# Shaping a minibinder against ribosomal protein uS8

The target is bacterial uS8, an RNA-binding protein of the small ribosomal subunit. The site spans helices, strands and loops, mixing aromatic side chains with lysines and a glycine-rich stretch of accessible backbone.

Target sequence: MIIDPIGDLLTRVRNAYLSRKIEVKVPYSKIKEDISKILKKNKYISDFEVVDEGNNKKSILLKLNDVRVTKYIPTLTRISKPGQRIYVGARDIKKSRNGHGIYIISTPKGVITGYEARSLNVGGELLCEVY

Starting minibinder, 86 residues: PSPLARALRELIAALEEGRDPRDARDRFLRARDAHRREYPDQAADIDDAGYFLYHVVKRLGPDPEPEQRAYVRDAARRLLALVEAQ

This is the structural model for those sequences.
Amino acid sequence: MIIDPIGDLLTRVRNAYLSRKIEVKVPYSKIKEDISKILKKNKYISDFEVVDEGNNKKSILLKLNDVRVTKYIPTLTRISKPGQRIYVGARDIKKSRNGHGIYIISTPKGVITGYEARSLNVGGELLCEVY
Amino acid sequence: PSPLARALRELIAALEEGRDPRDARDRFLRARDAHRREYPDQAADIDDAGYFLYHVVKRLGPDPEPEQRAYVRDAARRLLALVEAQ
């Protein structure tokens, strides 16, 4: 049983990058898919797809950037955890890494970046930081 | 055109023409930082699209490999389109 599915996703992506792998597969969940969309949109991964494994089981196959080309390995940090949830108001959302990264926030408007949340004037659960 | 758009065009041109991109790189990095300071409350589509590019661009050396040139050129073109749509 995975207690923190978001933390598991971030750890698997981080470990795959550090091992210079080009892809990583994780068990499916809606929140992981939503985070993967943001990672792809912001170029922290190159692509992802949802894979049907049979028996009502799905996976997400994340395709990673080629570090030989980008020369850059992203850092992915879990912030809100099952044992200690972190919520922020729209006005309290700060810039990640002095403007060189993103926050990912679960809001009533969906799972979006910190900049999007501030632009929409919504707050939410501060899930993670990527830079 | 905005300073950020000019800097992106110069970076793209240097990469396309096979020139040393470091002067254009530095101008882009400064233009991006200046844009973020001047518009701190702006909707972040440009900033979000530019975060990964910032990290990749600052690692450009004097003679980037062809694959690195192409990757940065294409990413810069995408960001330029967003900037000019504003």

All structures here are modeled, so every effect on binding is a prediction, not a measurement. Each candidate is built on the best design so far, called the baseline, and compared with it. Mutations are always in the binder.

## Helix 3 and the loop before it

The first candidate changes aspartate 47 to glutamate and arginine 59 to tryptophan, both in helix 3. Asp47 rests against target Tyr115, while Arg59 touches target Lys71 and Tyr72 and hydrogen-bonds to the Lys71 backbone. Predicted affinity falls sharply. No reliable bound arrangement emerges, so there are no new contacts to inspect. Losing the arginine's hydrogen bond may matter, but either mutation could be responsible.

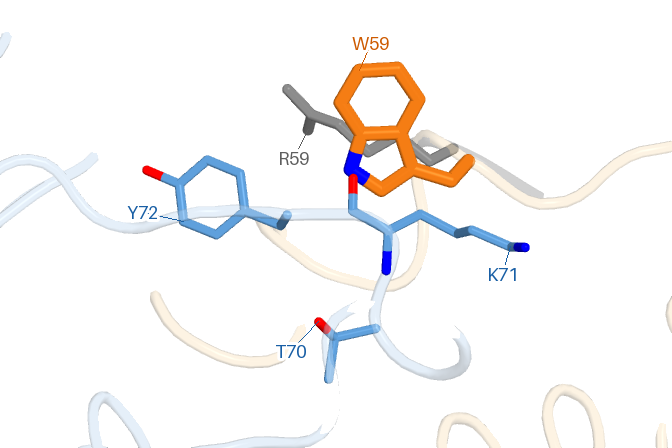
Arginine 59 to tryptophan, overlaid on the baseline's pose, with the old side chain gray, the new one orange and target Thr70, Lys71 and Tyr72 blue. The close-ups each come from a single predicted structure, whose polar contacts are dashed; the text follows the consensus of the predictions, so the two can differ.

Next come aspartate 47 to histidine, beside target Tyr115, and alanine 49 to arginine, at a helix 3 position with no steady target contact. Predicted affinity rises, and both mutations enter the baseline. His47 still meets Tyr115, Arg49 grazes target Lys41 and Asn42, and binder Asp48 gains contact with target Ile102. A ring may suit the tyrosine better than a carboxylate does, though the two mutations share the credit.

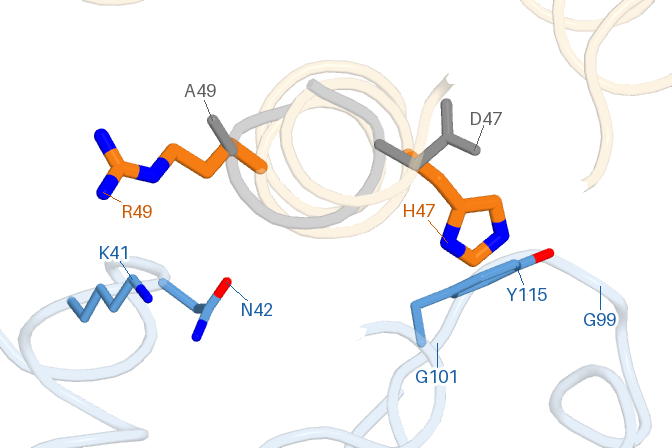
Aspartate 47 to histidine and alanine 49 to arginine, with target Lys41, Asn42 and Tyr115.

Tyrosine 51 to leucine replaces a helix 3 ring lying against target His100 and Gly101. Predicted affinity rises, so leucine is kept. It touches the same two residues, which suggests that a smaller side chain fits more comfortably against this loop.

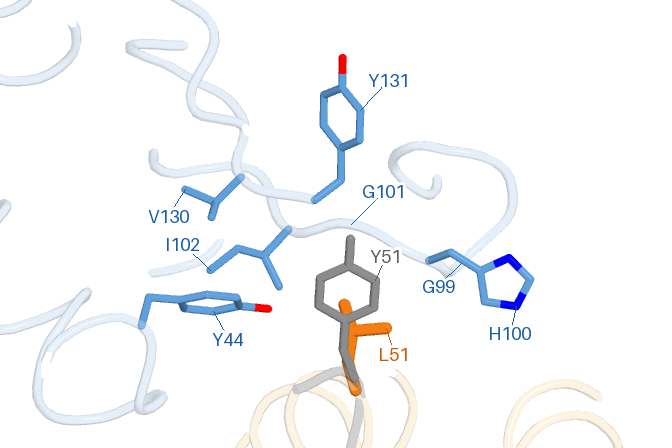
Tyrosine 51 to leucine, near target His100, Gly101 and Ile102.

Another candidate pairs aspartate 41 to phenylalanine with arginine 49 to methionine. Asp41, in the loop before helix 3, forms a salt bridge with target Arg118, while Arg49 sits near the similarly charged target Lys43. The pair is dropped because predicted affinity falls. Met49 settles against Lys43, but Phe41 only brushes target Tyr115 and Arg118, and binder Asp45 loses its salt bridge to target Lys41. The lost charge pairs plausibly outweigh any relief from repulsion.

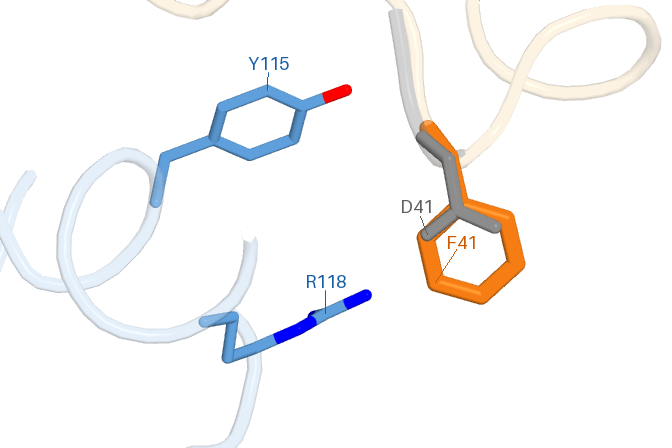
Aspartate 41 to phenylalanine, beside target Tyr115 and Arg118.

Back in helix 3, aspartate 48 to tyrosine accompanies tyrosine 54 to asparagine. Asp48 hydrogen-bonds to target Thr113 near the negative Glu116, and Tyr54 both touches and hydrogen-bonds to target His100. Predicted affinity falls, leaving the baseline in place. Tyr48 keeps the Thr113 bond and reaches target Asn42, Ile102 and Tyr115, while Asn54 scarcely meets His100. Binder Asp45 again loses its salt bridge. The new ring may disturb its neighbors despite making additional contacts itself.

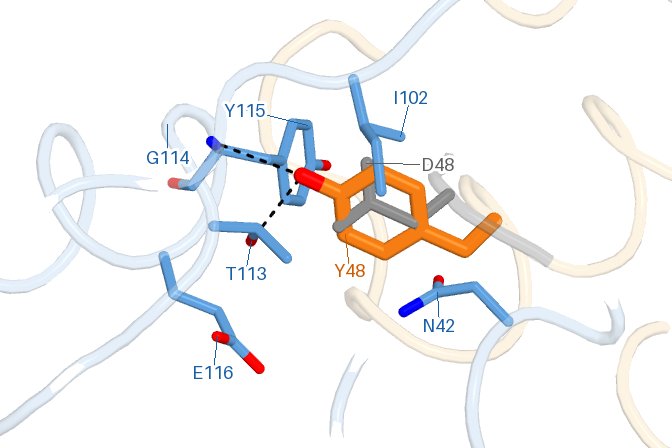
Aspartate 48 to tyrosine, among target Asn42, Ile102, Thr113 and Tyr115.

## Around the target's His100 loop

Leucine 51 to alanine trims the side chain facing target His100 and Gly101 to a methyl group. Predicted affinity rises sharply, and Ala51 joins the baseline. Both contacts survive. Elsewhere, binder Arg32 hydrogen-bonds to His100, binder Arg49 bonds to the target Lys41 backbone, and binder His55 reaches target Tyr131. The progression from tyrosine through leucine to alanine suggests that less bulk lets the helix seat more closely.

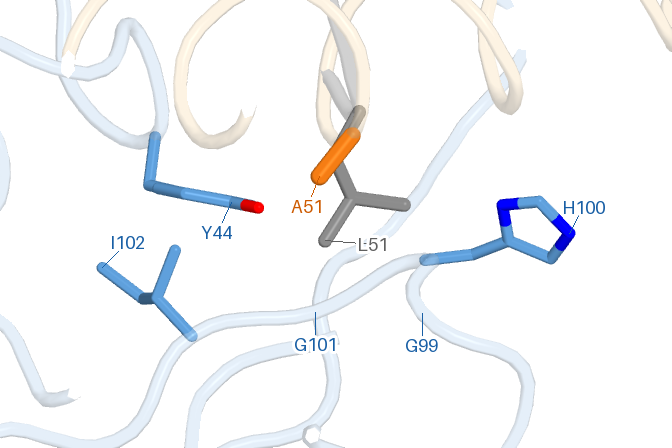
Leucine 51 to alanine, facing target Gly99, His100 and Gly101.

Tyrosine 54 to phenylalanine removes the hydroxyl from a ring leaning on target His100. Predicted affinity holds steady, and the baseline keeps tyrosine. Phe54 makes the same contact, so the hydroxyl appears dispensable.

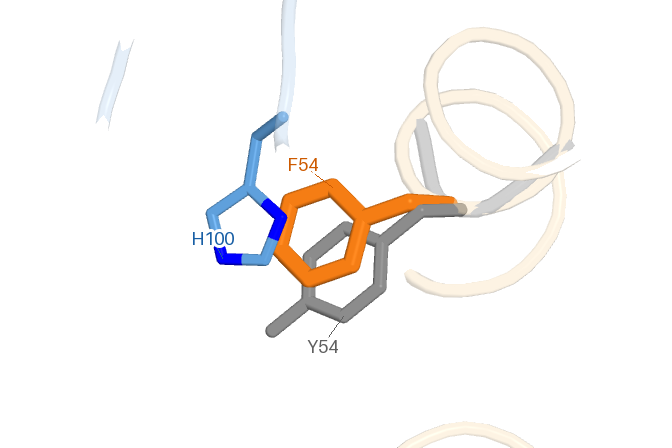
Tyrosine 54 to phenylalanine, next to target His100.

Histidine 55 to glutamine alters a helix 3 residue that touches target Tyr72, His100 and Tyr131 and hydrogen-bonds to the His100 backbone. With predicted affinity about the same, histidine stays. Gln55 retains the Tyr72 contact and the backbone bond, which may be what matters most here; an amide can offer much the same hydrogen bonding as histidine's ring.

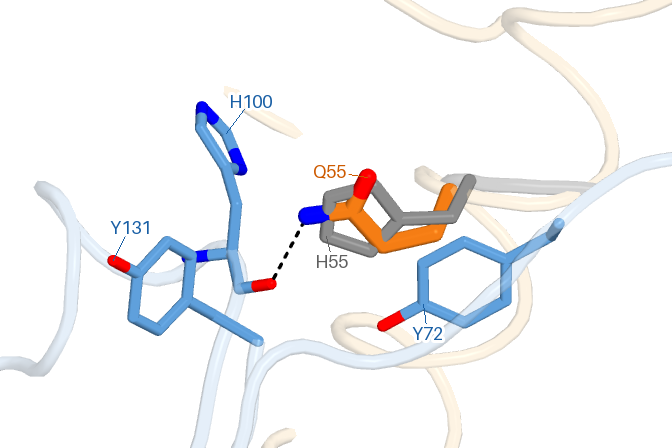
Histidine 55 to glutamine, with target Tyr72, His100 and Tyr131.

The next candidate combines arginine 36 to tyrosine in helix 2 with glutamine 42 to glutamate in the following loop. Arg36 touches target Gly99 and bonds to the target Asn98 backbone, while Gln42 contacts target Tyr115. Predicted affinity is essentially unchanged, and neither is adopted. Tyr36 loses the bond but lies against Asn98, Gly99 and Tyr115, whereas Glu42 only skims Tyr115. Gains and losses may cancel.

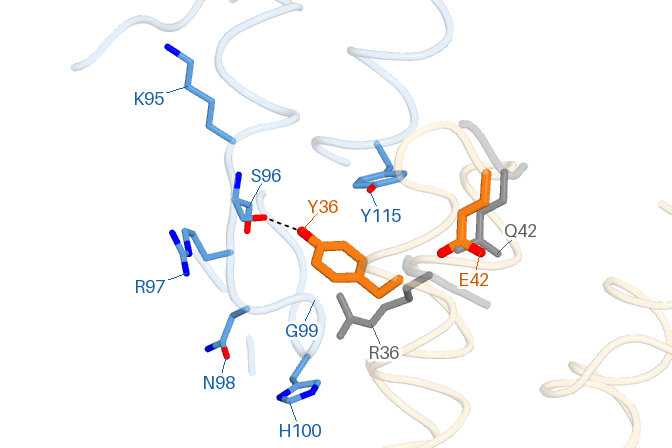
Arginine 36 to tyrosine and glutamine 42 to glutamate, near target Asn98, Gly99 and Tyr115.

## Across the site, from target Tyr115 to Tyr72

Alanine 44 to valine and valine 56 to serine lie toward opposite ends of helix 3. Ala44 touches target Tyr115 and Glu116, and Val56 touches target Tyr72. Predicted affinity falls steeply, and the pair is discarded. Val44 keeps both neighbors, but Ser56 has no steady target contact, and binder His55 loses target Tyr131. Lost nonpolar packing at 56 is a likely cause, although branched valine, a poorer helix former than alanine, could also hurt at 44.

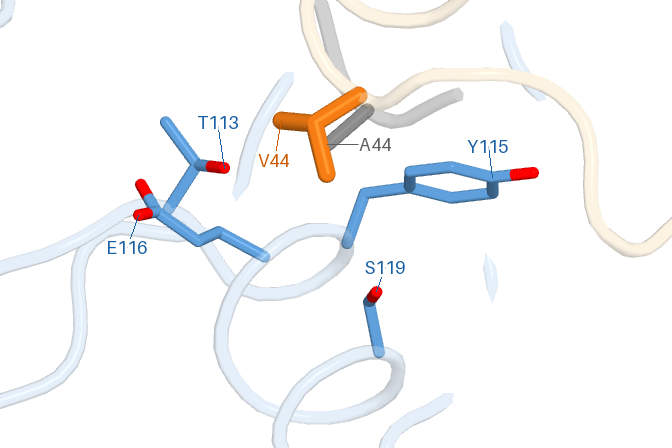
Alanine 44 to valine, beside target Tyr115 and Glu116.

In helix 2, arginine 32 to tyrosine replaces a residue that hydrogen-bonds to the target's Gly99 backbone and to His100. Predicted affinity stays level, so arginine remains. Tyr32 preserves the backbone bond and rests against His100, apparently an even trade.

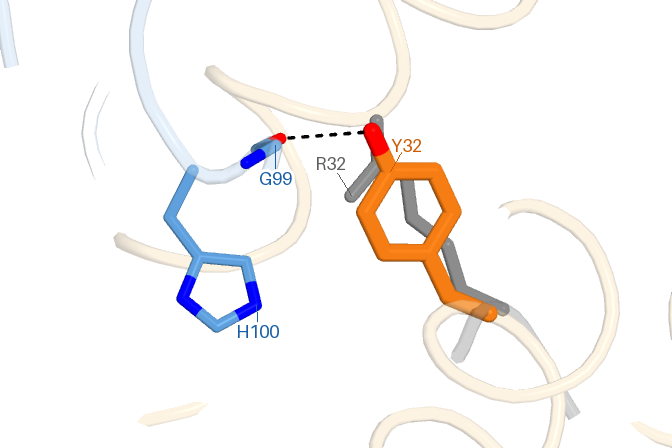
Arginine 32 to tyrosine, with target Gly99 and His100.

Proline 40 to phenylalanine comes with glutamate 67 to leucine. The backbone of loop residue Pro40 hydrogen-bonds to target Tyr115, and Glu67, in helix 4, touches target Val69. Neither is kept, as predicted affinity hardly moves. Phe40 exchanges the bond for contacts with target Lys95, Tyr115 and Arg118, while Leu67 still meets Val69. Extra nonpolar surface at these edges seems to offer little.

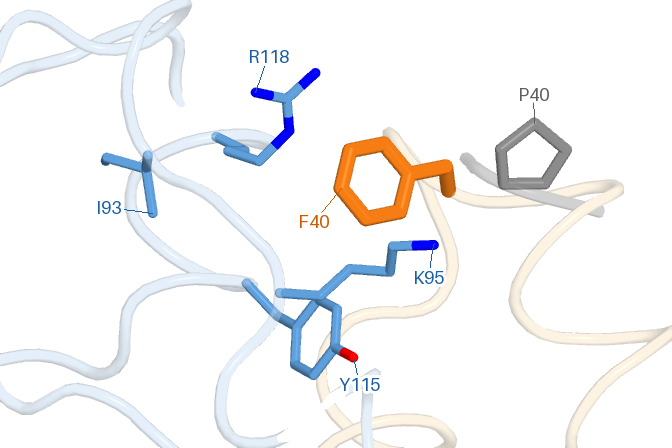
Proline 40 to phenylalanine, among target Lys95, Tyr115 and Arg118.

Phenylalanine 52 to glycine removes a helix 3 ring nestled against target Lys43, Tyr44 and Tyr72. Predicted affinity falls, and phenylalanine stays. Gly52 makes only glancing contact with Tyr44, and binder Val56 loses Tyr72. The mutation probably leaves a gap, and glycine's flexibility may also loosen the helix.

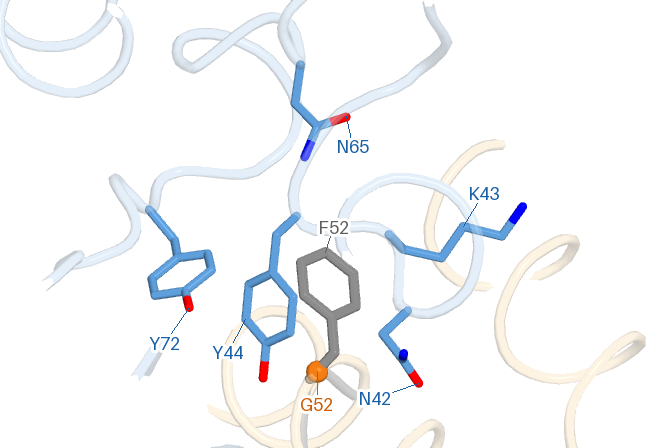
Phenylalanine 52 to glycine, facing target Lys43, Tyr44 and Tyr72.

## The flanks of the interface

Tyrosine 54 to asparagine now appears alone, replacing the ring against target His100. Predicted affinity shows no clear change, and the baseline stands. Asn54 hardly reaches His100, so this packing seems optional. That points to Tyr48 as the liability in the earlier pair, although the baseline has changed since then.

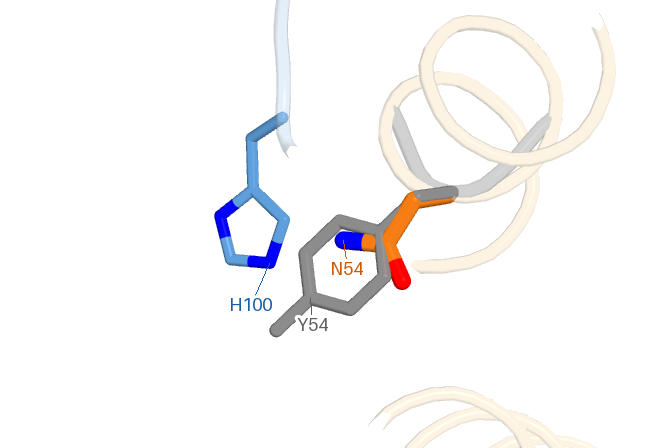
Tyrosine 54 to asparagine, beside target His100.

Arginine 36 to leucine is paired with arginine 78 to glutamate. Arg36 contacts target Gly99 and the Asn98 backbone, while Arg78, in helix 4, holds a positive charge near target Lys43. Predicted affinity rises, and both are carried forward. Leu36 keeps the Gly99 contact without the backbone bond, and Glu78 forms a salt bridge with Lys43. Turning repulsion into attraction is a plausible explanation, but neither mutation is tested alone.

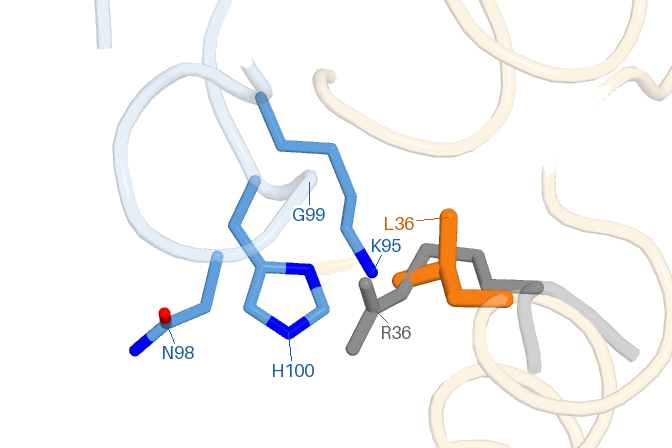
Arginine 36 to leucine, near target Lys95, Asn98 and Gly99.

Alanine 44 to tyrosine enlarges the side chain against target Tyr115 and Glu116. Predicted affinity remains much the same, so alanine is retained. The new ring touches both residues, suggesting there is room here. Bulk alone therefore seems unlikely to explain the fall with Val44 and Ser56, leaving the serine or valine's branching as suspects.

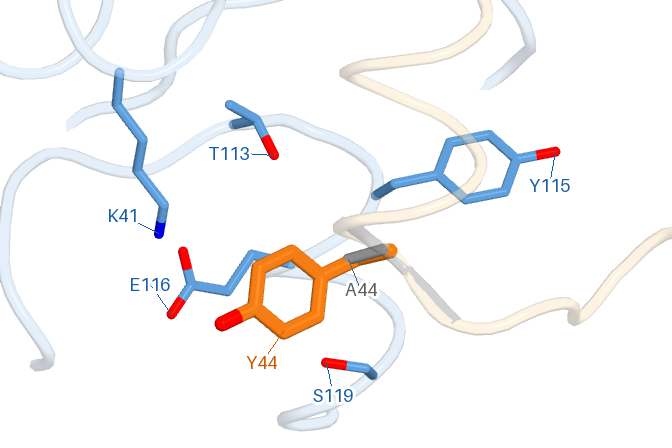
Alanine 44 to tyrosine, with target Lys41, Tyr115 and Glu116.

## The interface as a whole

The best design carries histidine 47, arginine 49, alanine 51, leucine 36 and glutamate 78, and its predicted affinity is far above that of the start.

Final sequence: PSPLARALRELIAALEEGRDPRDARDRFLRARDAHLREYPDQAADIHDRGAFLYHVVKRLGPDPEPEQRAYVRDAARELLALVEAQ

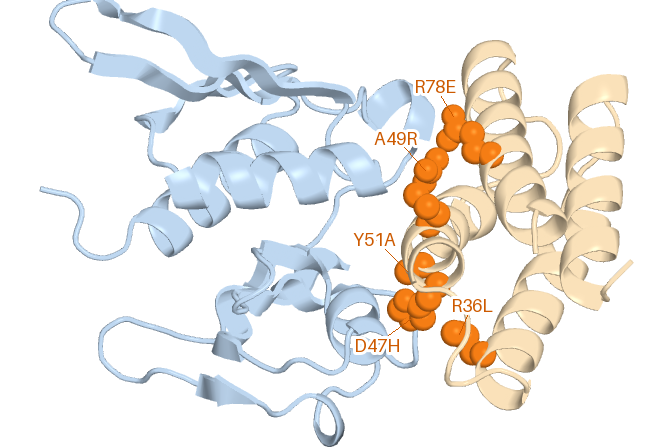
The final complex, with the target pale blue, the binder pale orange and side chains that differ from the start shown as orange spheres.

The predictions favor a binder whose helix 3 carries the interface. The clearest preferences are a small residue at 51, against target His100 and Gly101, and a substantial side chain such as phenylalanine at 52, against target Lys43, Tyr44 and Tyr72. Position 55 accepts histidine or glutamine, both of which bond to the target backbone, while 32 and 54 tolerate the replacements tried.

With less certainty, because the mutations come in pairs, the predictions favor nonpolar Val56 and hydrogen-bonding Arg59 beside target Tyr72, and binder His47 together with Arg49. They also favor complementary charges: binder Asp41 opposite target Arg118, and binder Glu78, introduced with Leu36, opposite target Lys43. They argue against bulk at 51 and probably 48, against stripping away packing at 52 or 56, and against trading a salt bridge for a ring that only grazes the target.